Q: The target is the bacterial cell filamentation protein Fic: MNKKEIVVFKDNDFEINVNLDLGEETVWLTQREISTLFENSQSTISEHIVNIFKEGELDEISNIGKTDIANSDKPVKVYNLDVIISVGYRVKSKRGVLFRKWVNSILK

The starting minibinder is: SEEEEAVRRLKERARELARQFMGGGLDFEALVFRFMEAALEIAGGDPRRAERLMLEAVDEIEREFPEYGTAADFAYQIASEKLERLAEQ

In silico complex, binder last:
């Protein structure tokens, strides 16, 4: 019950709620949340995620989770810290570096 | 049934669109638009039916053609938001 916790990531005026998974020692974000985090279109983010898995940089099974959301008949895929950071590098986002450091600080 | 045939038609179209995207002949935004366009056409213009058809088609693609599953699922996620807005009109 308490292995998941909502925490707030902040970067200047930007804020986003993040689902912290203490059990897996990671965070999980949807594709839309990653788009918001890095201020890139959902299409750009989706293309990068597909390429991350297609190129074999990360394994799909290990780095994708599923969660139920209200108003959906299909569980929504969520992506762990490794995927989030790899996307951040591909879009050359400084926020990716800040986000990784922040996650590491709260997991300890 | 008519619904099963609709899903089969949409699945075949979505599989081809995903293949074109994976091969570099189509960008992802175009994949989303064409998948949604095909779903609406098959659904007779009904956005809620189009969304249900897309969901069922993606489920079948993920099972039968896992190499296209992630691209199809992402396209469905984006398209479902657009279809939901159309249904509210």
């Amino acid at each position: 019950m308490n292995k998941k916790e909502i925490v707030v990531f902040k970067d200047n005026d930007f804020e986003i709620n993040v689902n912290l998974d203490l059990g897996e020692e990671t965070v999980w974000l949807t594709q839309r949340e990653i788009s918001t985090l890095f201020e890139n279109s959902q299409s750009t983010i989706s293309e990068h995620i597909v390429n991350i898995f297609k190129e074999g940089e990360l394994d799909e099974i290990s780095n994708i989770g599923k969660t139920d959301i209200a108003n959906s008949d299909k569980p929504v895929k969520v992506y762990n810290l490794d995927v989030i950071i790899s996307v951040g590098y591909r879009v050359k986002s400084k926020r990716g570096v800040l986000f990784r450091k922040w996650v590491n600080s709260i997991l300890k | 049934s008519e619904e099963e045939e609709a899903v089969r038609r949409l699945k075949e179209r979505a599989r081809e669109l995903a293949r074109q995207f994976m091969g570099g002949g189509l960008d992802f935004e175009a994949l989303v638009f064409r998948f949604m366009e095909a779903a609406l056409e098959i659904a007779g213009g009904d956005p809620r039916r189009a969304e249900r058809l897309m969901l069922e088609a993606v489920d079948e693609i993920e099972r039968e053609f896992p190499e296209y599953g992630t691209a199809a699922d992402f396209a469905y996620q984006i398209a479902s938001e657009k279809l939901e807005r159309l249904a509210e009109q």

A: Every structure and every effect on binding here is a judgement from computer modelling, not a measurement.

Q: What does F21Q/F28M/F74L/L86I do to the starting binder?

A: It comes out behind in the prediction and is dropped. The mutations fall in helices 1, 2 and 4, but neither version has a reliable placement on the target, so contacts cannot explain the result.

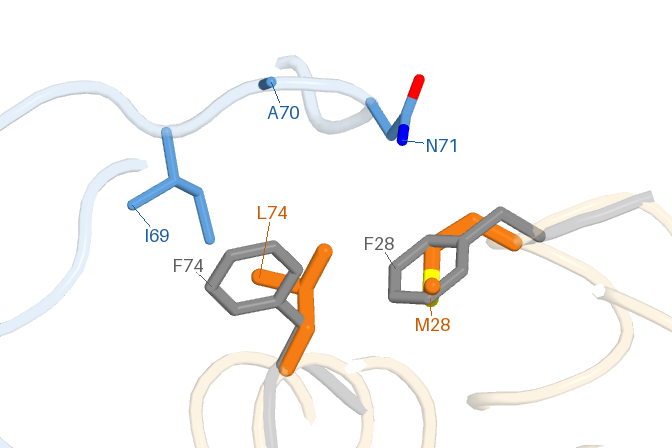
F74L and F28M near target I69, A70 and N71, with the old binder laid onto the new pose; old side chains are gray, new ones orange and target residues blue. Only one of the repeated predictions is pictured each time, with dashes for its possible hydrogen bonds; the text goes by what most predictions agree on, which may be fewer bonds.

Q: And F28M alone?

A: The modelled interface improves, making this the running best. The binder now has a credible pose, with M28 in helix 2 resting against target S43 and S46. Flexible methionine may fit this helical surface more easily than a rigid ring.

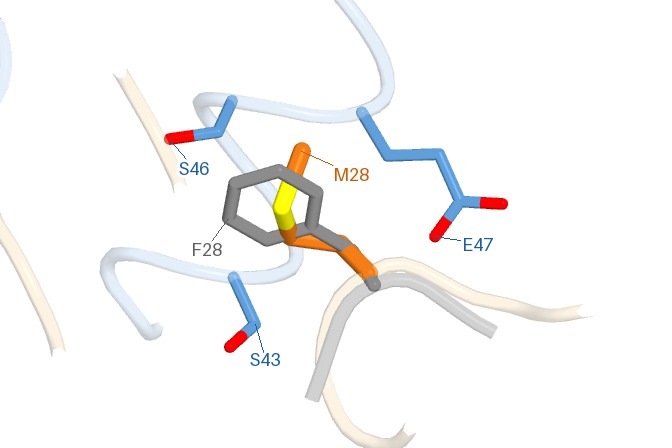
F28M with target S43, S46 and E47.

Q: How does F21H fare?

A: The modelled interaction gets much weaker. Binder F21, in helix 1, lies against target E47 and V50, and with histidine the pose becomes uncertain. A smaller, polar ring is probably a poor cover for the hydrophobic valine.

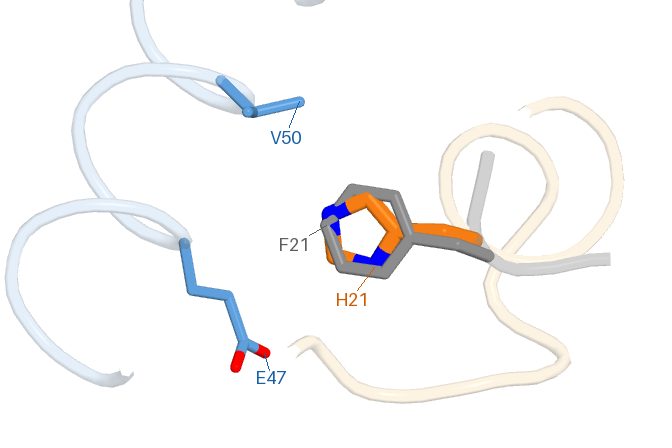
F21H with target E47 and V50.

Q: What about Q77H, in helix 4?

A: It is expected to hurt. Binder Q77 only grazes target Q31, yet histidine leaves no dependable pose. So light a contact does not explain the loss.

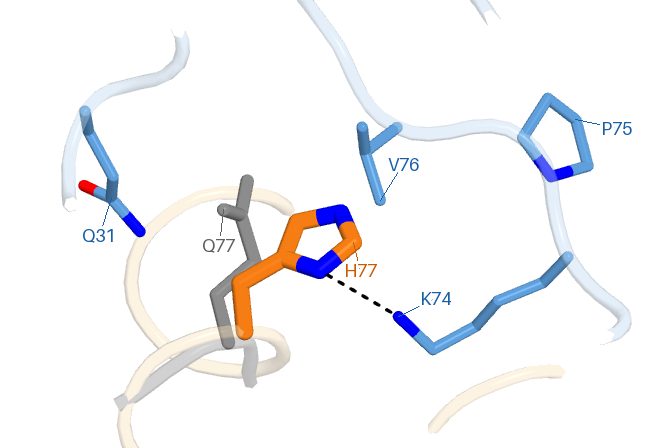
Q77H with target Q31, K74, P75 and V76.

Q: What happens with F21Y?

A: It underperforms in silico. The phenylalanine's packing against target E47 and V50 gives way to an uncertain pose. Both tyrosine and histidine add polarity, which suggests this spot prefers a purely nonpolar ring. Binder F21 stays.

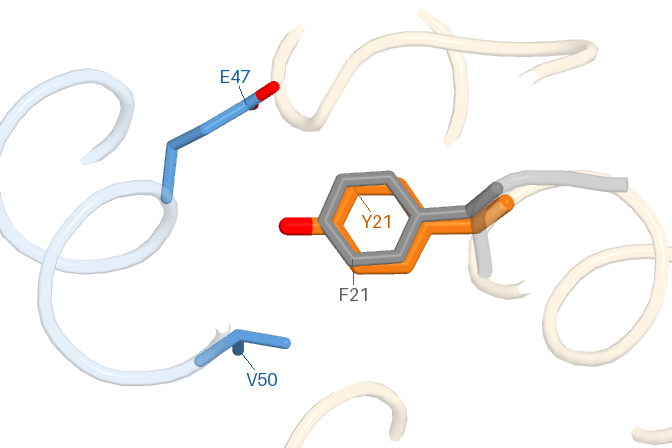
F21Y with target E47 and V50.

Q: And Y76H, in helix 4?

A: The prediction is essentially unchanged. Binder Y76 brushes target K74, while histidine makes no lasting contact. That touch seems to matter little at this stage, and the tyrosine remains.

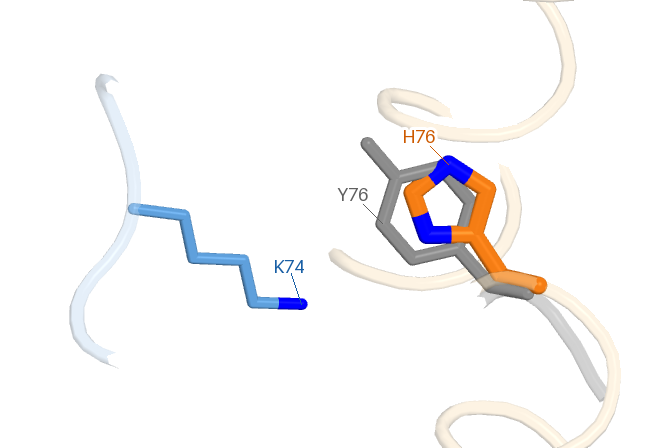
Y76H with target K74.

Q: What comes of M28K/F74Y/Y76E/E81H?

A: The modelled interface deteriorates sharply, and no reliable pose survives. Besides altering the binder's contacts at 28 and 76, this round replaces two well-connected helix 4 residues. Binder F74 nestles among target Q31, S46, I49, V50 and Y79, while binder E81 forms a salt bridge with target R32 and a hydrogen bond to Q42. Added polarity at the packing sites or the loss of that acid could be responsible, but no single mutation can be blamed.

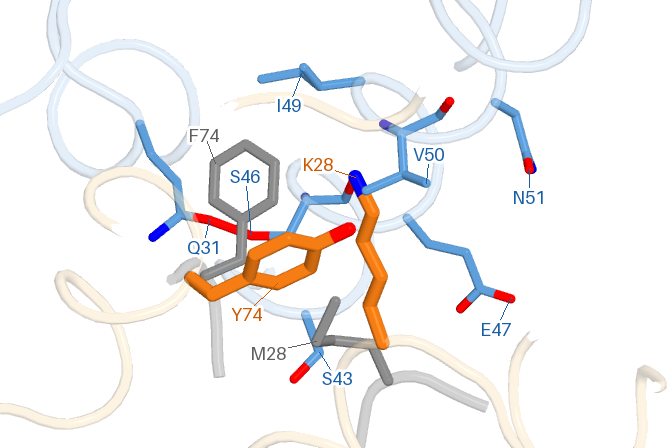
F74Y and M28K, laid onto the earlier pose, near target Q31, S43, S46, E47, I49 and V50.

Q: How does S80K do?

A: It comes out ahead in the prediction and joins F28M in the running best. Binder S80, in helix 4, has no consistent partner, whereas lysine just reaches target N71 and S72. Its length and charged tip may suit this polar loop, though the contact is light.

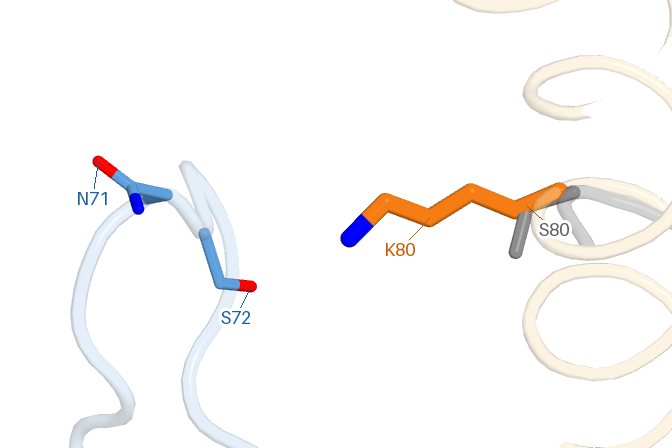
S80K with target N71 and S72.

Q: What does Q77F do?

A: The modelled interaction holds about level, so the mutation is not kept. The glutamine skims target Q31, K74 and V76. Phenylalanine packs more fully against the latter two, and binder D59 gains a salt bridge with target K74. These added contacts bring no clear predicted benefit.

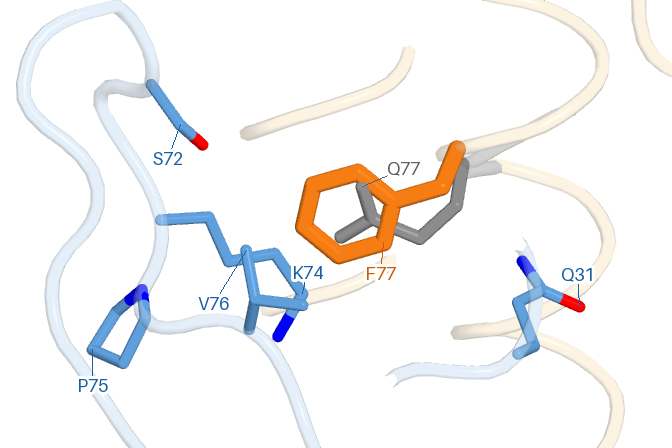
Q77F with target Q31, S72, K74, P75 and V76.

Q: And I78T?

A: The modelled interaction gets weaker. Binder I78, in helix 4, leans on target Q42, while threonine loses that contact and only grazes Q31. Even a polar residue like glutamine offers carbon atoms to pack against, and the smaller threonine probably cannot cover them.

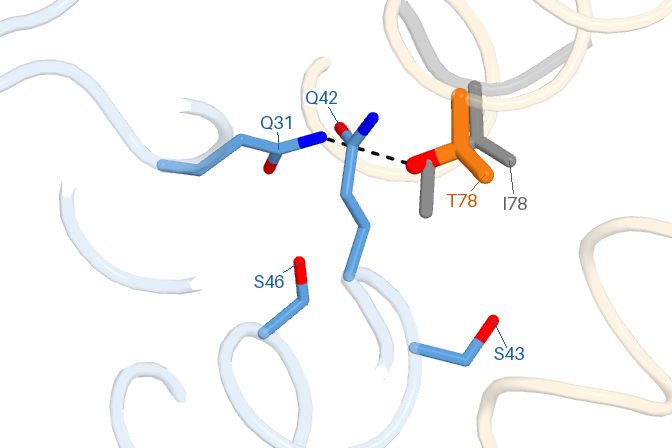
I78T with target Q31, Q42, S43 and S46.

Q: What is the result of L55N/F74H/Q77K/I78R?

A: It falls far behind in the prediction, with no trustworthy pose. Three hydrophobic binder residues turn polar or charged: L55 in helix 3, which lies against target K74, and F74 and I78 in helix 4. The new K77 also puts positive charge near target K74. Lost packing is a plausible cause, but these effects cannot be separated.

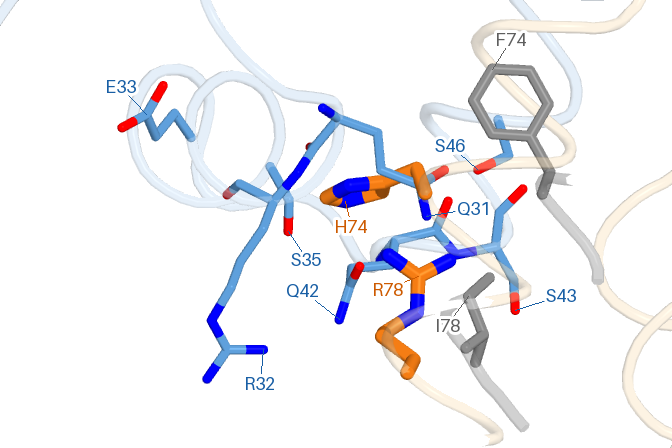
F74H and I78R, laid onto the earlier pose, near target Q31, R32, Q42, S43 and S46.

Q: How about F21D/M22Q/V58R/F74W?

A: It underperforms badly in silico, and its placement becomes unclear. Binder F21 gives way to an acid beside target E47. Binder M22, which packs against target V50 and K54, turns polar. Binder V58, just touching target K74, becomes positive, and the ring at binder 74 grows. Repulsion, lost packing and crowding could all contribute.

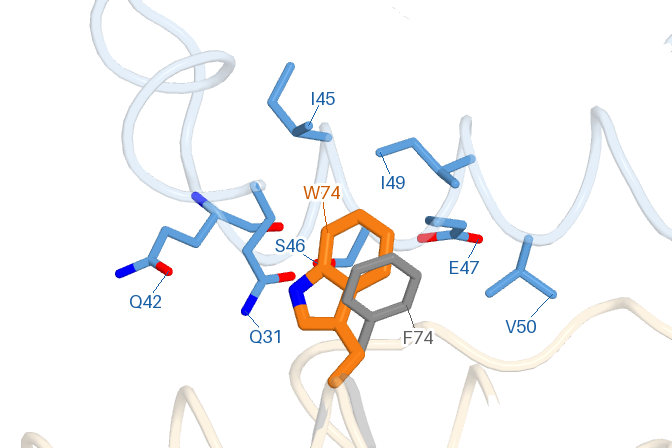
F74W, laid onto the earlier pose, near target Q31, Q42, S46, I49 and V50.

Q: What does T70L do?

A: The modelled interface improves greatly, and the running best now carries F28M/S80K/T70L. Binder T70, in helix 4, hydrogen bonds to target E60. Leucine gives up that bond and settles against target V50, F53, I64 and K77, while binder D73 gains a salt bridge to that lysine. Covering this largely hydrophobic patch is probably worth far more than the lost bond.

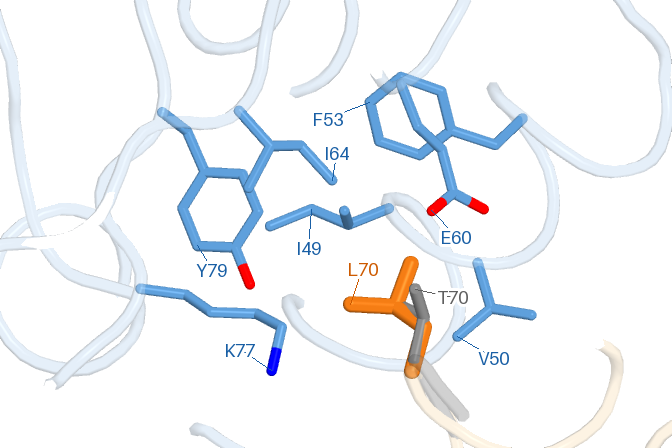
T70L with target V50, F53, E60, I64 and K77.

Q: And F74Y by itself?

A: It is expected to hurt a great deal and is discarded. Tyrosine keeps the phenylalanine's contacts with target Q31, S46, I49, V50 and Y79, and even adds a hydrogen bond to Y79. The contacts alone do not explain the drop. One possibility is that burying a hydroxyl here costs more than the bond repays.

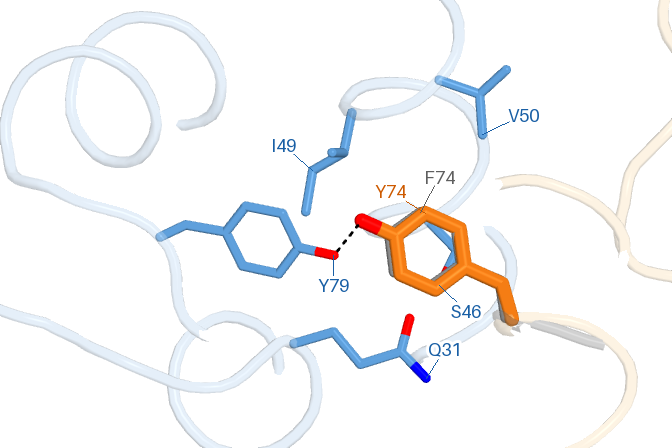
F74Y with target Q31, S46, I49, V50 and Y79.

Q: What happens with M22Y/F74L/Q77F/K82R?

A: This set outperforms the running best in silico, and all four mutations are carried forward. Binder Y22 keeps the methionine's contact with target V50 and its backbone hydrogen bond to K54. Binder L74 loses target V50 and Y79, but still packs against Q31, S46 and I49 and adds a backbone hydrogen bond to Q31. Binder F77 turns light touches into packing against target K74 and V76, and binder R82 brushes target S43, where the lysine had no steady partner.

Elsewhere, binder E29 gains a hydrogen bond to target S43, binder D27 sits near the like-charged target E47, and binder D73 loses its salt bridge to target K77. The credit belongs to the set: Q77F alone was neutral in an earlier design, and F74L also appeared in the opening round, which fell behind.

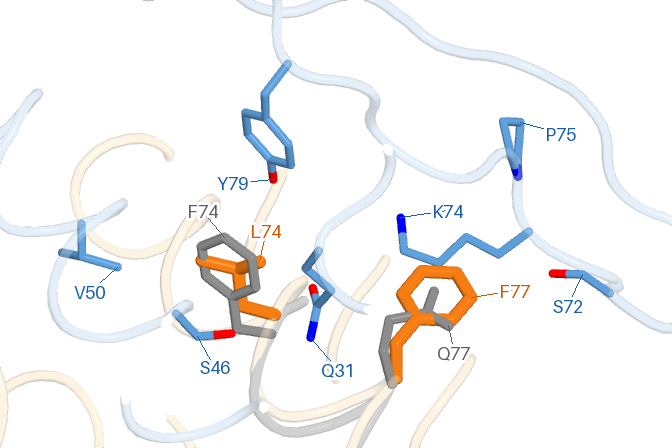
F74L and Q77F with target Q31, S46, V50, K74 and Y79.

Q: And G23D?

A: It makes no real difference to the prediction and is not kept. Neither glycine nor aspartate at this helix 1 position holds a contact with the target.

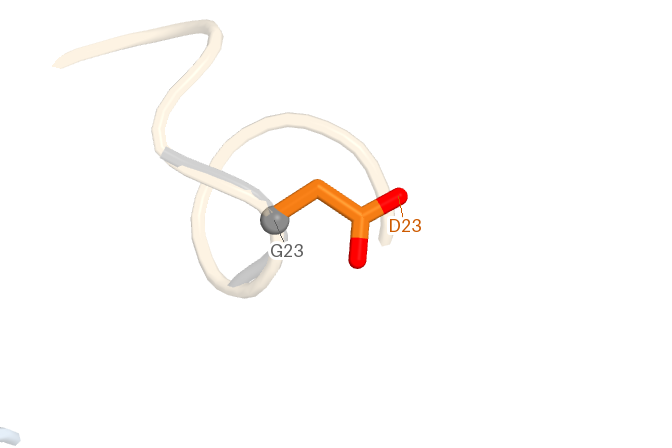
G23D, with no target residue close enough to be drawn.

Q: Which design is best overall?

A: The one carrying M22Y/F28M/T70L/F74L/Q77F/S80K/K82R, which comes out far ahead of the start and has a confidently predicted interface.

Its sequence is: SEEEEAVRRLKERARELARQFYGGGLDMEALVFRFMEAALEIAGGDPRRAERLMLEAVDEIEREFPEYGLAADLAYFIAKERLERLAEQ

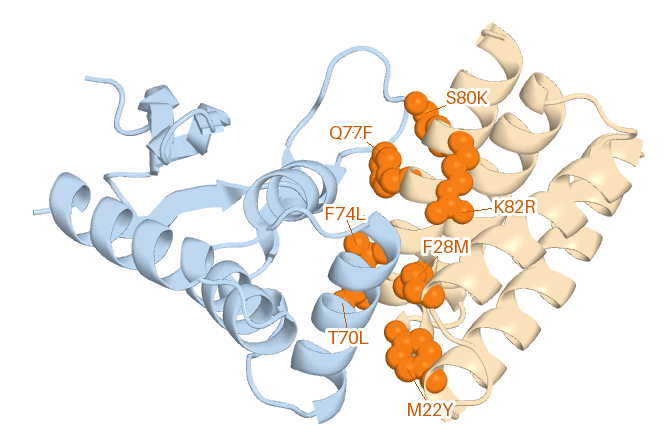
The final complex, with the target pale blue, the binder pale orange and side chains that differ from the start as orange spheres.

Q: What does this target want from a binder?

A: The predictions favor hydrophobic side chains over the target's helical face and the neighboring strands. Binder L70, against target V50, F53 and I64, gives the largest modelled gain from a single mutation. Around it, they favor flexible methionine at binder 28 against target S43 and S46, phenylalanine at 21 over target V50, isoleucine at 78 on target Q42, and a nonpolar residue at 74 beside target I49, whether phenylalanine or, with its accompanying mutations, leucine.

Complementary polar groups surround this core in the final model. Binder E81 pairs with target R32, binder E62 with target K74 and K77, and binder D73 with target K74, though none of these acids is tested alone. Lysine is favored at binder 80, where it ends up hydrogen bonding to the backbone of target N71.

The predictions argue against polar rings at binder 21, tyrosine at 74, histidine at 77, threonine at 78, and making several packing residues polar at once. An extra hydrogen bond is no guarantee of a stronger modelled interaction here, where a well-fitted nonpolar side chain tends to count for more.